# Nanobody variants against a DUF1307 domain-containing protein from Klebsiella oxytoca

Target sequence: MRSTARLKPLFVALFLCASLASCDKNEDKTFVQKIAESDAPEQHQTFTNNLNGVDVKITYYYKGDVVLRQTAENTLPYDVLAAKNKEHARMIIEQIAGAYRETEGVSDVIEYFDDRASEHMTIDFSKAKISELCKLPGINITDCSGKYLSMARSERLILKDGFKAVE

Starting nanobody, numbered sequentially along the chain: QVQLVETGGGLVQPGGSLRLSCTASGYPIDSSPMNWVRQAPGKGLEWLSGISAGEGKTYYVDSVKGRFTISRDNAKNTLYLQMNSLQPDDTAVYFCARLDVPSYGQLPFYWGQGTQVTVSS

Backbone model:
């Protein structure tokens, strides 16, 4: 559980003599990891839509303008997927799920029922690299070189796409 | 703008072969999973085959496995379906389709207008 970039921030250098393990950890923290550890209050906002028969529920967890995690809860009827049954639906969904399972910071858990699949996906931006997320199908990120996902921009985009805020 | 244009359909005798092509514009064909779906006369849509983004893992329903081969040419931005040992039950309109799940903001599939395949003596 040591996925670290080799960074040399100023305050990490000052800590080298006193606490070796902690200094190494602090020197490798990303911008998102630093914000996650800050004293700012964590907030969340949920958005829903039905996209041609697929029920979609997106939740952003953030501090200030920095998204820390994003979840998606999707309900996918098999007939919307052109799937005859659970086995065909699994093959269709596995085209995406394999790439997601192989991506650091992404989990994708899918439960298959007789006529639909229920998907719960999580992106942890303290672990995921935005440049790697942009390689995934279906990811809605407009700045693949950025240090973080902006909450204000994410809200504008998702509302423009016809989602409704819950609450 | 995204466009998918299927070609290569036609009339073929049982046991024959056809190669379908699907040229994409507006995005790189290897950036999303690509799929082939068909609709036989009077029937619903039937998913047949897929190829994942990036590395290109392939998937097939049992009824076409061994007879059909999905592939793509990233330089030509084109998806292919090689269909061998065609039978009358393969008669359908064939669509290529882009799979756009799971996040949000896009449909499960976006597809072209289709190409007719008819298997008849």
């Amino acid at each position: 559980m040591r996925s670290t970039a080799r960074l040399k921030p100023l305050f990490v250098a000052l800590f080298l003599c006193a606490s070796l393990a902690s200094c190494d950890k602090n020197e490798d923290k990303t911008f998102v990891q630093k914000i996650a550890e800050s004293d700012a209050p964590e907030q969340h906002q949920t958005f829903t839509n039905n996209l041609n028969g697929v029920d979609v529920k997106i939740t952003y967890y953030y501090k200030g303008d920095v998204v820390l995690r994003q979840t998606a809860e999707n309900t996918l009827p098999y007939d919307v997927l052109a799937a005859k049954n659970k086995e065909h639906a699994r093959m269709i969904i596995e085209q995406i799920a394999g790439a997601y399972r192989e991506t650091e910071g992404v989990s994708d858990v899918i439960e298959y029922f007789d006529d639909r699949a229920s998907e719960h996906m999580t992106i942890d931006f303290s672990k995921a690299k935005i440049s790697e997320l942009c390689k995934l199908p279906g990811i809605n990120i407009t700045d693949c070189s950025g240090k973080y996902l902006s909450m204000a921009r994410s809200e504008r985009l998702i509302l423009k796409d016809g989602f409704k805020a819950v609450e | 703008q995204v466009q998918l244009v299927e070609t290569g359909g036609g009339l073929v005798q049982p046991g024959g072969s056809l190669r379908l092509s699907c040229t994409a514009s507006g995005y790189p064909i290897d950036s999303s999973p690509m799929n082939w779906v068909r609709q036989a006369p009077g029937k619903g849509l039937e998913w047949l085959s897929g190829i994942s983004a990036g590395e290109g893992k392939t998937y097939y329903v049992d009824s076409v496995k061994g007879r059909f081969t999905i592939s793509r040419d990233n330089a030509k931005n084109t998806l292919y379906l090689q269909m061998n040992s065609l039978q009358p039950d393969d008669t359908a309109v064939y669509f290529c389709a882009r799979l756009d799940v799971p996040s949000y903001g896009q449909l499960p599939f976006y597809w072209g207008q289709g190409t007719q395949v008819t298997v008849s003596s």

All structures and effects on binding described here came from computation rather than experiment.

## 1. S52T

S52T, in CDR2, increased predicted affinity and became the running best. Threonine lay against target Q95, as serine had. Elsewhere, binder L99 lost contact with target I92, and binder S103 lost its hydrogen bond to the backbone of target G138. The contacts did not explain the gain, although threonine's β-branched side chain may have steadied the loop.

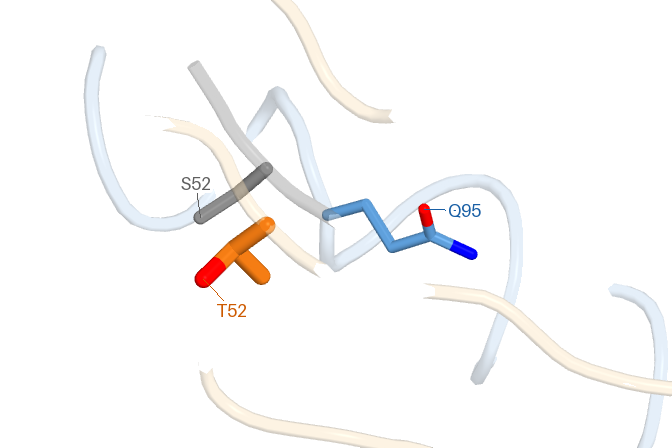
S52T beside target Q95, with the old side chain in gray, the new one in orange and the target residue in blue. Throughout, dashed lines are the polar contacts of just the one model drawn; the text follows the consensus of the predictions, so the two can differ.

## 2. T52L

T52L was predicted to be harmful, so threonine was kept. Leucine still met target Q95, but binder P33, Y59 and L107 lost their respective contacts with target P137, Q95 and L51. The longer side chain may have displaced its neighbors without adding anything itself.

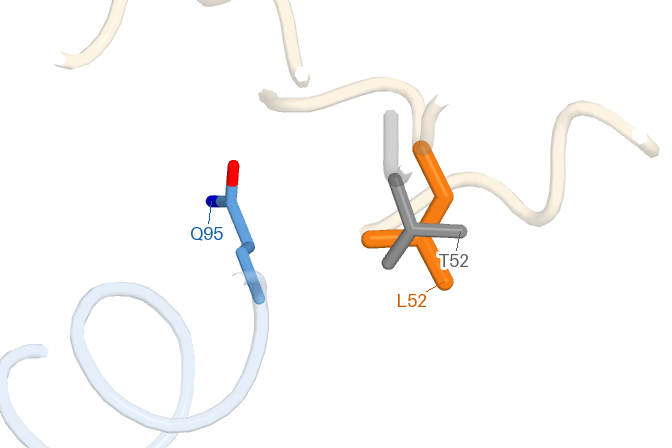
T52L beside target Q95.

## 3. Q106Y

Q106Y, in CDR3, left predicted affinity about the same and was not kept. Glutamine had contacted target I96 and E119 and formed a hydrogen bond with the latter, whereas tyrosine found no consistent partner. The glutamine's interactions therefore appeared to contribute little in this background.

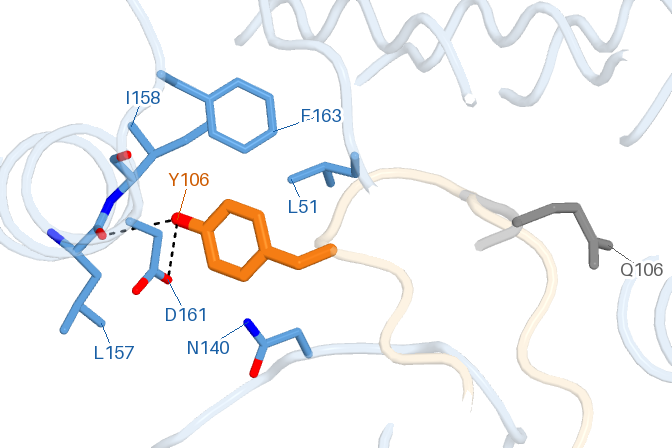
Q106Y, with the old binder superimposed on the new pose, and target L51, N140, L157, I158, D161 and F163.

## 4. P108S

Predicted affinity increased with P108S, which joined S52T in the running best. This CDR3 proline had rested against target N52 and V80; serine made no lasting contact. However, binder L99 gained contacts with target I92 and Q95, and binder V101 reached target P137, while binder P33 and L107 parted from target P137 and L51, respectively. Removing the ring may have freed the loop to seat its other hydrophobic residues better.

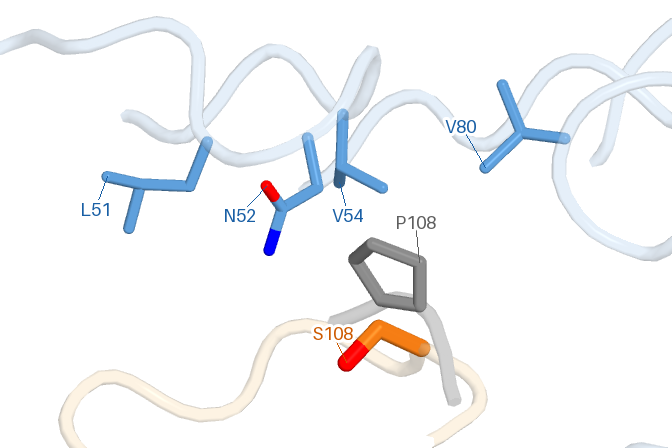
P108S with target L51, N52, V54 and V80.

## 5. T52I

T52I was predicted to be harmless but offered no advantage, and threonine stayed. Isoleucine preserved the contact with target Q95, and binder L107 gained one with target I96. Isoleucine shares threonine's β-branch, which serine and leucine lack, so shape seemed to matter more here than a hydroxyl group.

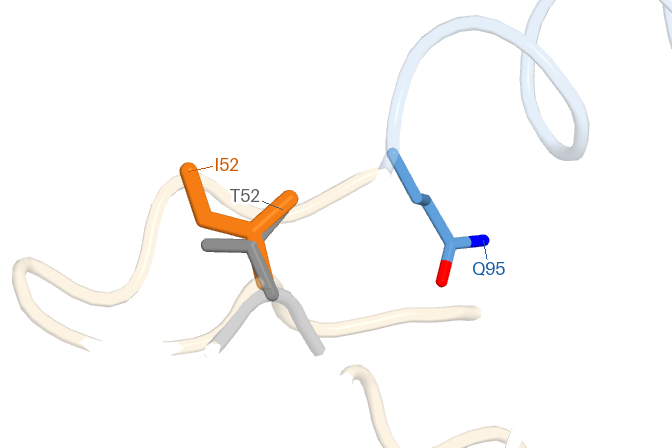
T52I beside target Q95.

## 6. P33L

P33L, in CDR1, sharply decreased predicted affinity and was rejected. Both residues contacted target Q95 and I96, but with leucine, binder Y59 lost target M91 and binder L99 lost target Q95. The compact proline probably fitted closely against this target helix and may also have held CDR1 in shape.

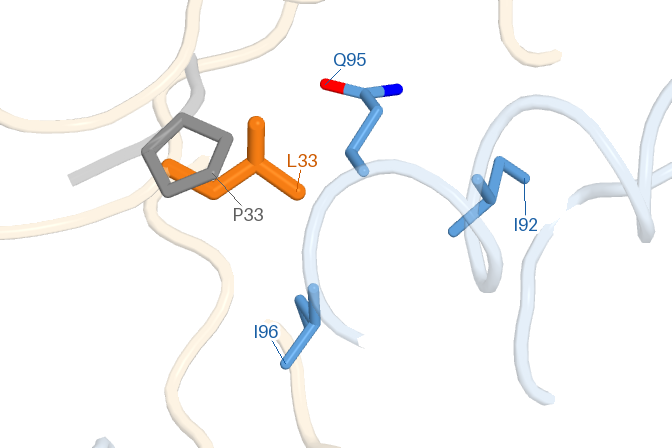
P33L with target I92, Q95 and I96.

## 7. Y104F

With Y104F, in CDR3, predicted affinity was essentially unchanged, and tyrosine was retained. Either ring nestled among target I58, N140, I158, D161 and F163, and the main-chain hydrogen bond with target G138 persisted. Removing the hydroxyl eliminated hydrogen bonds to target N140 and D161. These apparently added little, perhaps because water could satisfy the same polar groups.

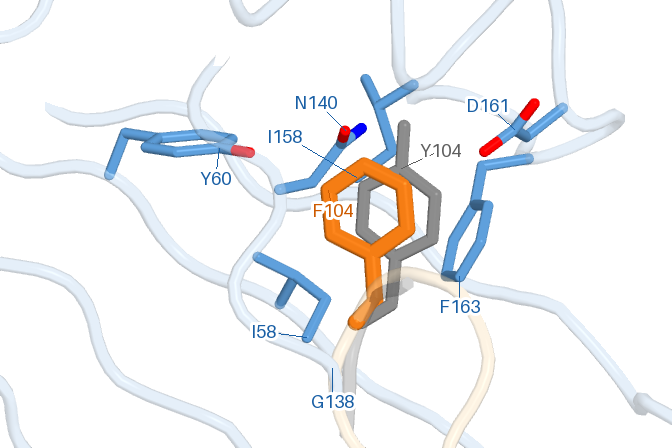
Y104F among target I58, Y60, G138, N140, I158, D161 and F163.

## 8. F109P

F109P, in CDR3, lowered predicted affinity and was discarded. Phenylalanine had lain against the hydrophobic side chains of target L81 and I92, whereas proline held no stable contact. The loss of this nonpolar packing was a likely cause, although proline could also have distorted the backbone.

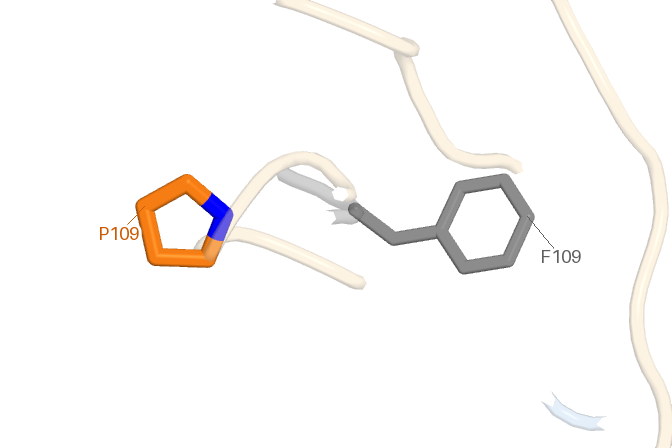
F109P, with the old binder superimposed on the new pose and no target residue near enough to show.

## 9. F109I

F109I was predicted to be harmful, leaving the running best unchanged. Isoleucine only grazed target V80 and L81 and did not reach I92. Binder W47 and L107 also lost their packing against target A82 and I93, respectively, and the main-chain hydrogen bond between binder G105 and target G138 disappeared. Together with F109P, this suggested that the site needed the ring's size as well as its hydrophobicity.

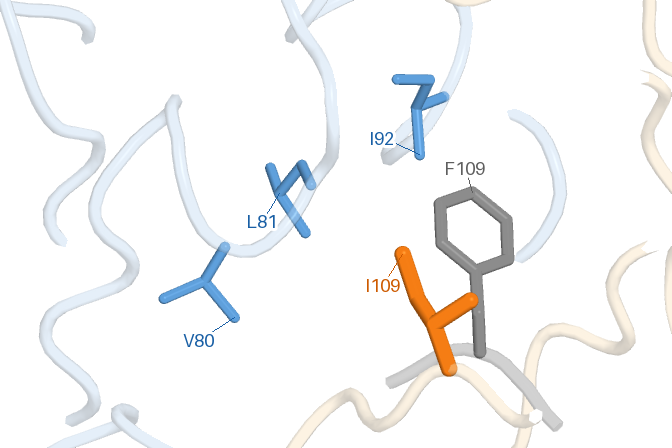
F109I with target V80, L81 and I92.

## 10. N35Y

N35Y, in CDR1, produced a large decrease in predicted affinity and was not carried forward. Like asparagine, tyrosine formed a hydrogen bond with target Q95, and it added a contact with target I92, but binder L99 was separated from Q95. These changes hardly accounted for so large a penalty; the ring may have crowded a site suited to a small polar residue.

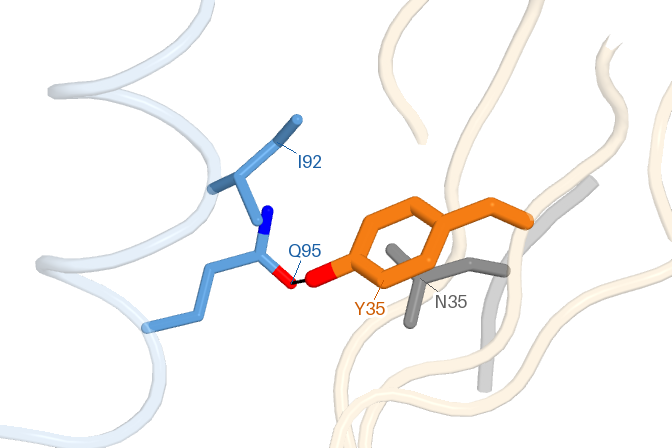
N35Y with target I92 and Q95.

## 11. L99Y

Predicted affinity decreased with L99Y, in CDR3, so leucine remained. It had fitted against target I92 and Q95, whereas tyrosine merely brushed target I96. Binder L107 also lost contact with target I93. A long, flat aromatic side chain seemed unable to follow the helix surface as leucine did.

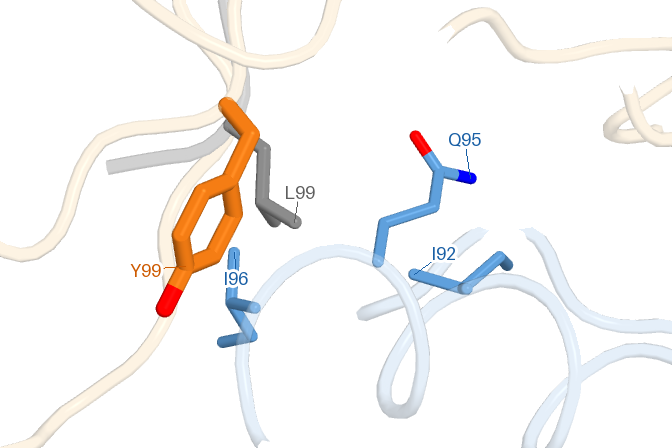
L99Y with target I92, Q95 and I96.

## 12. Y104R

Y104R had little effect on predicted affinity and was not adopted. Arginine left the tyrosine's site around target I58, I158 and F163, instead contacting target Y100 and M121 and forming salt bridges with target D108 and E119. Its main-chain hydrogen bond with target G138 survived, but that of binder G105 did not, and binder Q106 lost target V54. The new charge pairing may have roughly offset the lost interactions.

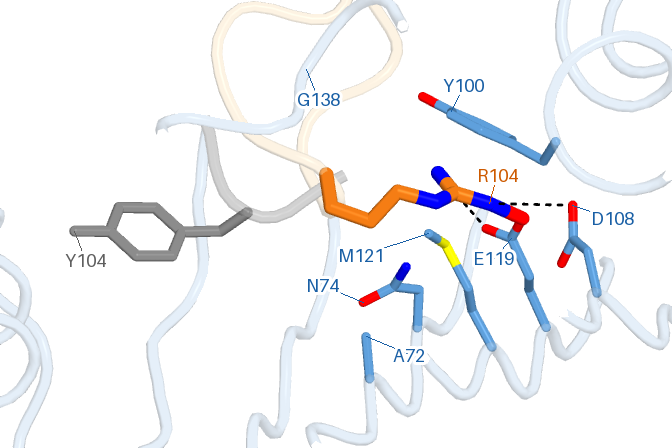
Y104R with target A72, N74, Y100, D108, E119, M121 and G138.

## 13. I51L

I51L, in CDR2, was predicted to be neutral, and isoleucine was kept. Both isomers made only glancing contact with target Q95, consistent with a conservative exchange at a position that contributed little to the interface.

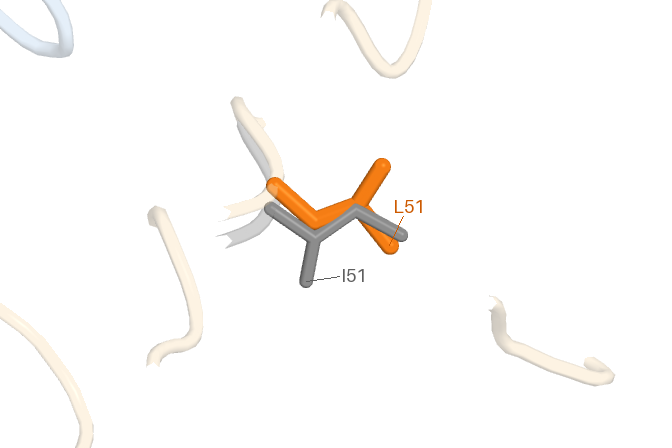
I51L, with no target residue near enough to show.

## 14. L107V

L107V, in CDR3, was predicted to be harmless, without displacing the running best. Leucine had contacted target L76 and I93; valine kept L76 and exchanged I93 for target L81 and I96. This hydrophobic patch appeared broad enough to accommodate either aliphatic side chain.

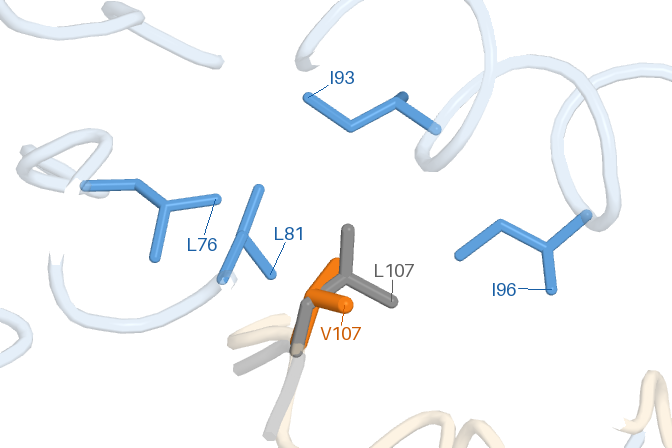
L107V with target L76, L81, I93 and I96.

## 15. P102G

P102G, in CDR3, was predicted to be helpful and entered the running best alongside S52T and P108S. Neither residue did more than skim target G138. Binder L107 gained contact with target I96, while binder V101 lost a main-chain hydrogen bond with target G138. As with P108S, the benefit was probably indirect, with a more flexible backbone letting the loop settle against the target.

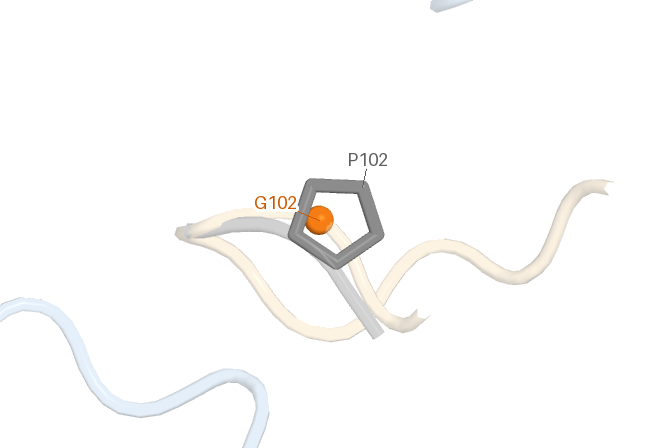
P102G, with no target residue close enough to be drawn.

## 16. Y104F

Y104F, now in the presence of P102G, again left predicted affinity about level, and tyrosine stayed. Phenylalanine retained the contacts with target I58, N140, I158, D161 and F163 but not the hydrogen bonds to N140 and D161. Binder L107 lost target I96. The hydroxyl thus seemed dispensable in both backgrounds.

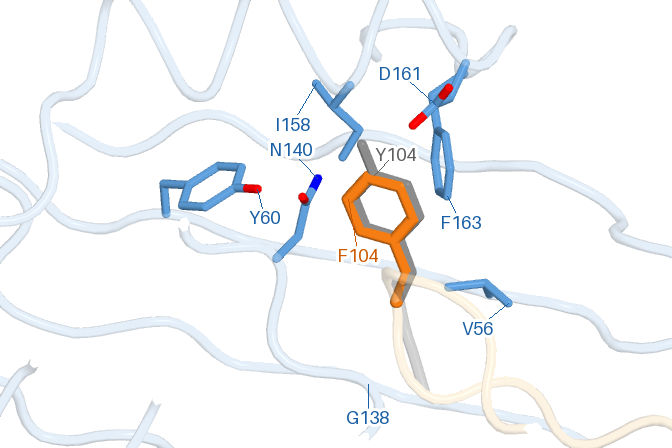
Y104F among target V56, Y60, G138, N140, I158, D161 and F163.

## 17. Q106Y

Q106Y, repeated with P108S and P102G in place, decreased predicted affinity and was rejected. Glutamine and tyrosine both lay against target L51 and V54, and binder V37 gained contact with target A82, so the contacts offered no explanation. The same mutation had been neutral in trial 3, suggesting that its effect depended on the surrounding loop.

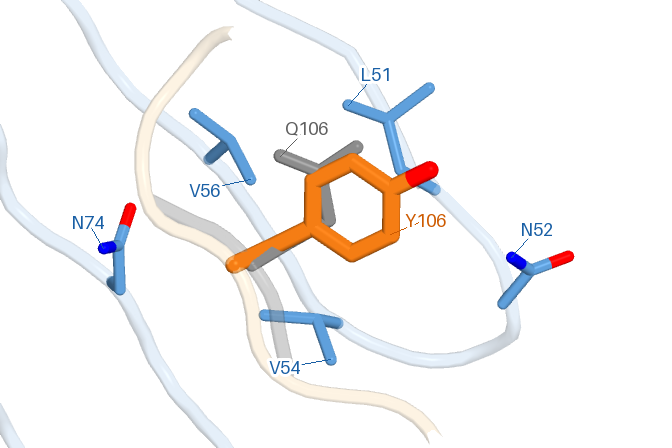
Q106Y with target L51, N52, V54, V56 and N74.

## Final design and interface preferences

The best design overall carried S52T, P102G and P108S. Its predicted affinity was far higher than that of the starting nanobody, and its interface was modeled with confidence.

Final sequence: QVQLVETGGGLVQPGGSLRLSCTASGYPIDSSPMNWVRQAPGKGLEWLSGITAGEGKTYYVDSVKGRFTISRDNAKNTLYLQMNSLQPDDTAVYFCARLDVGSYGQLSFYWGQGTQVTVSS

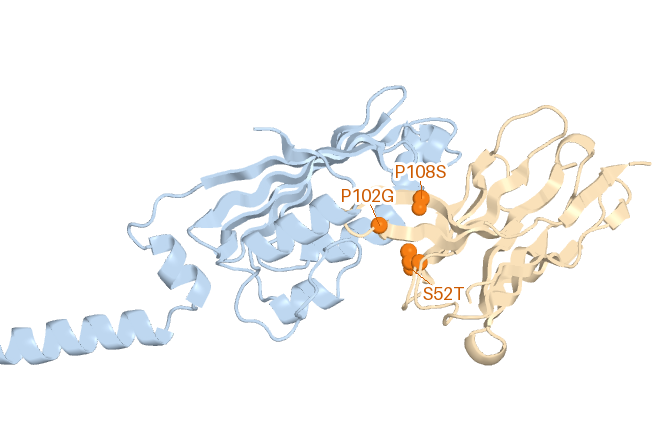
The final complex, with the target in pale blue, the binder in pale orange and the side chains that differ from the start as orange spheres.

The predictions favored a close fit to the helical target surface bearing I92, Q95 and I96. On the binder, this meant a compact proline at 33, a small hydrogen-bonding asparagine at 35, leucine at 99 and a β-branched residue at 52. Phenylalanine was preferred at binder position 109, against target L81, while either leucine or valine at 107 covered the patch around target L76. Binder W47 and Y59 also contacted the helical surface but were never varied.

Binder position 104 accepted an aromatic ring, with or without a hydroxyl, against target I58, I158 and F163, or an arginine reaching target D108 and E119. At binder positions 102 and 108, glycine and serine, respectively, were favored over proline despite making little direct contact. The predictions argued most strongly against the bulkier leucine at 33 and tyrosine at 35. They also disfavored tyrosine at 99, leucine at 52, proline or isoleucine at 109 and, in the final loop, tyrosine at 106.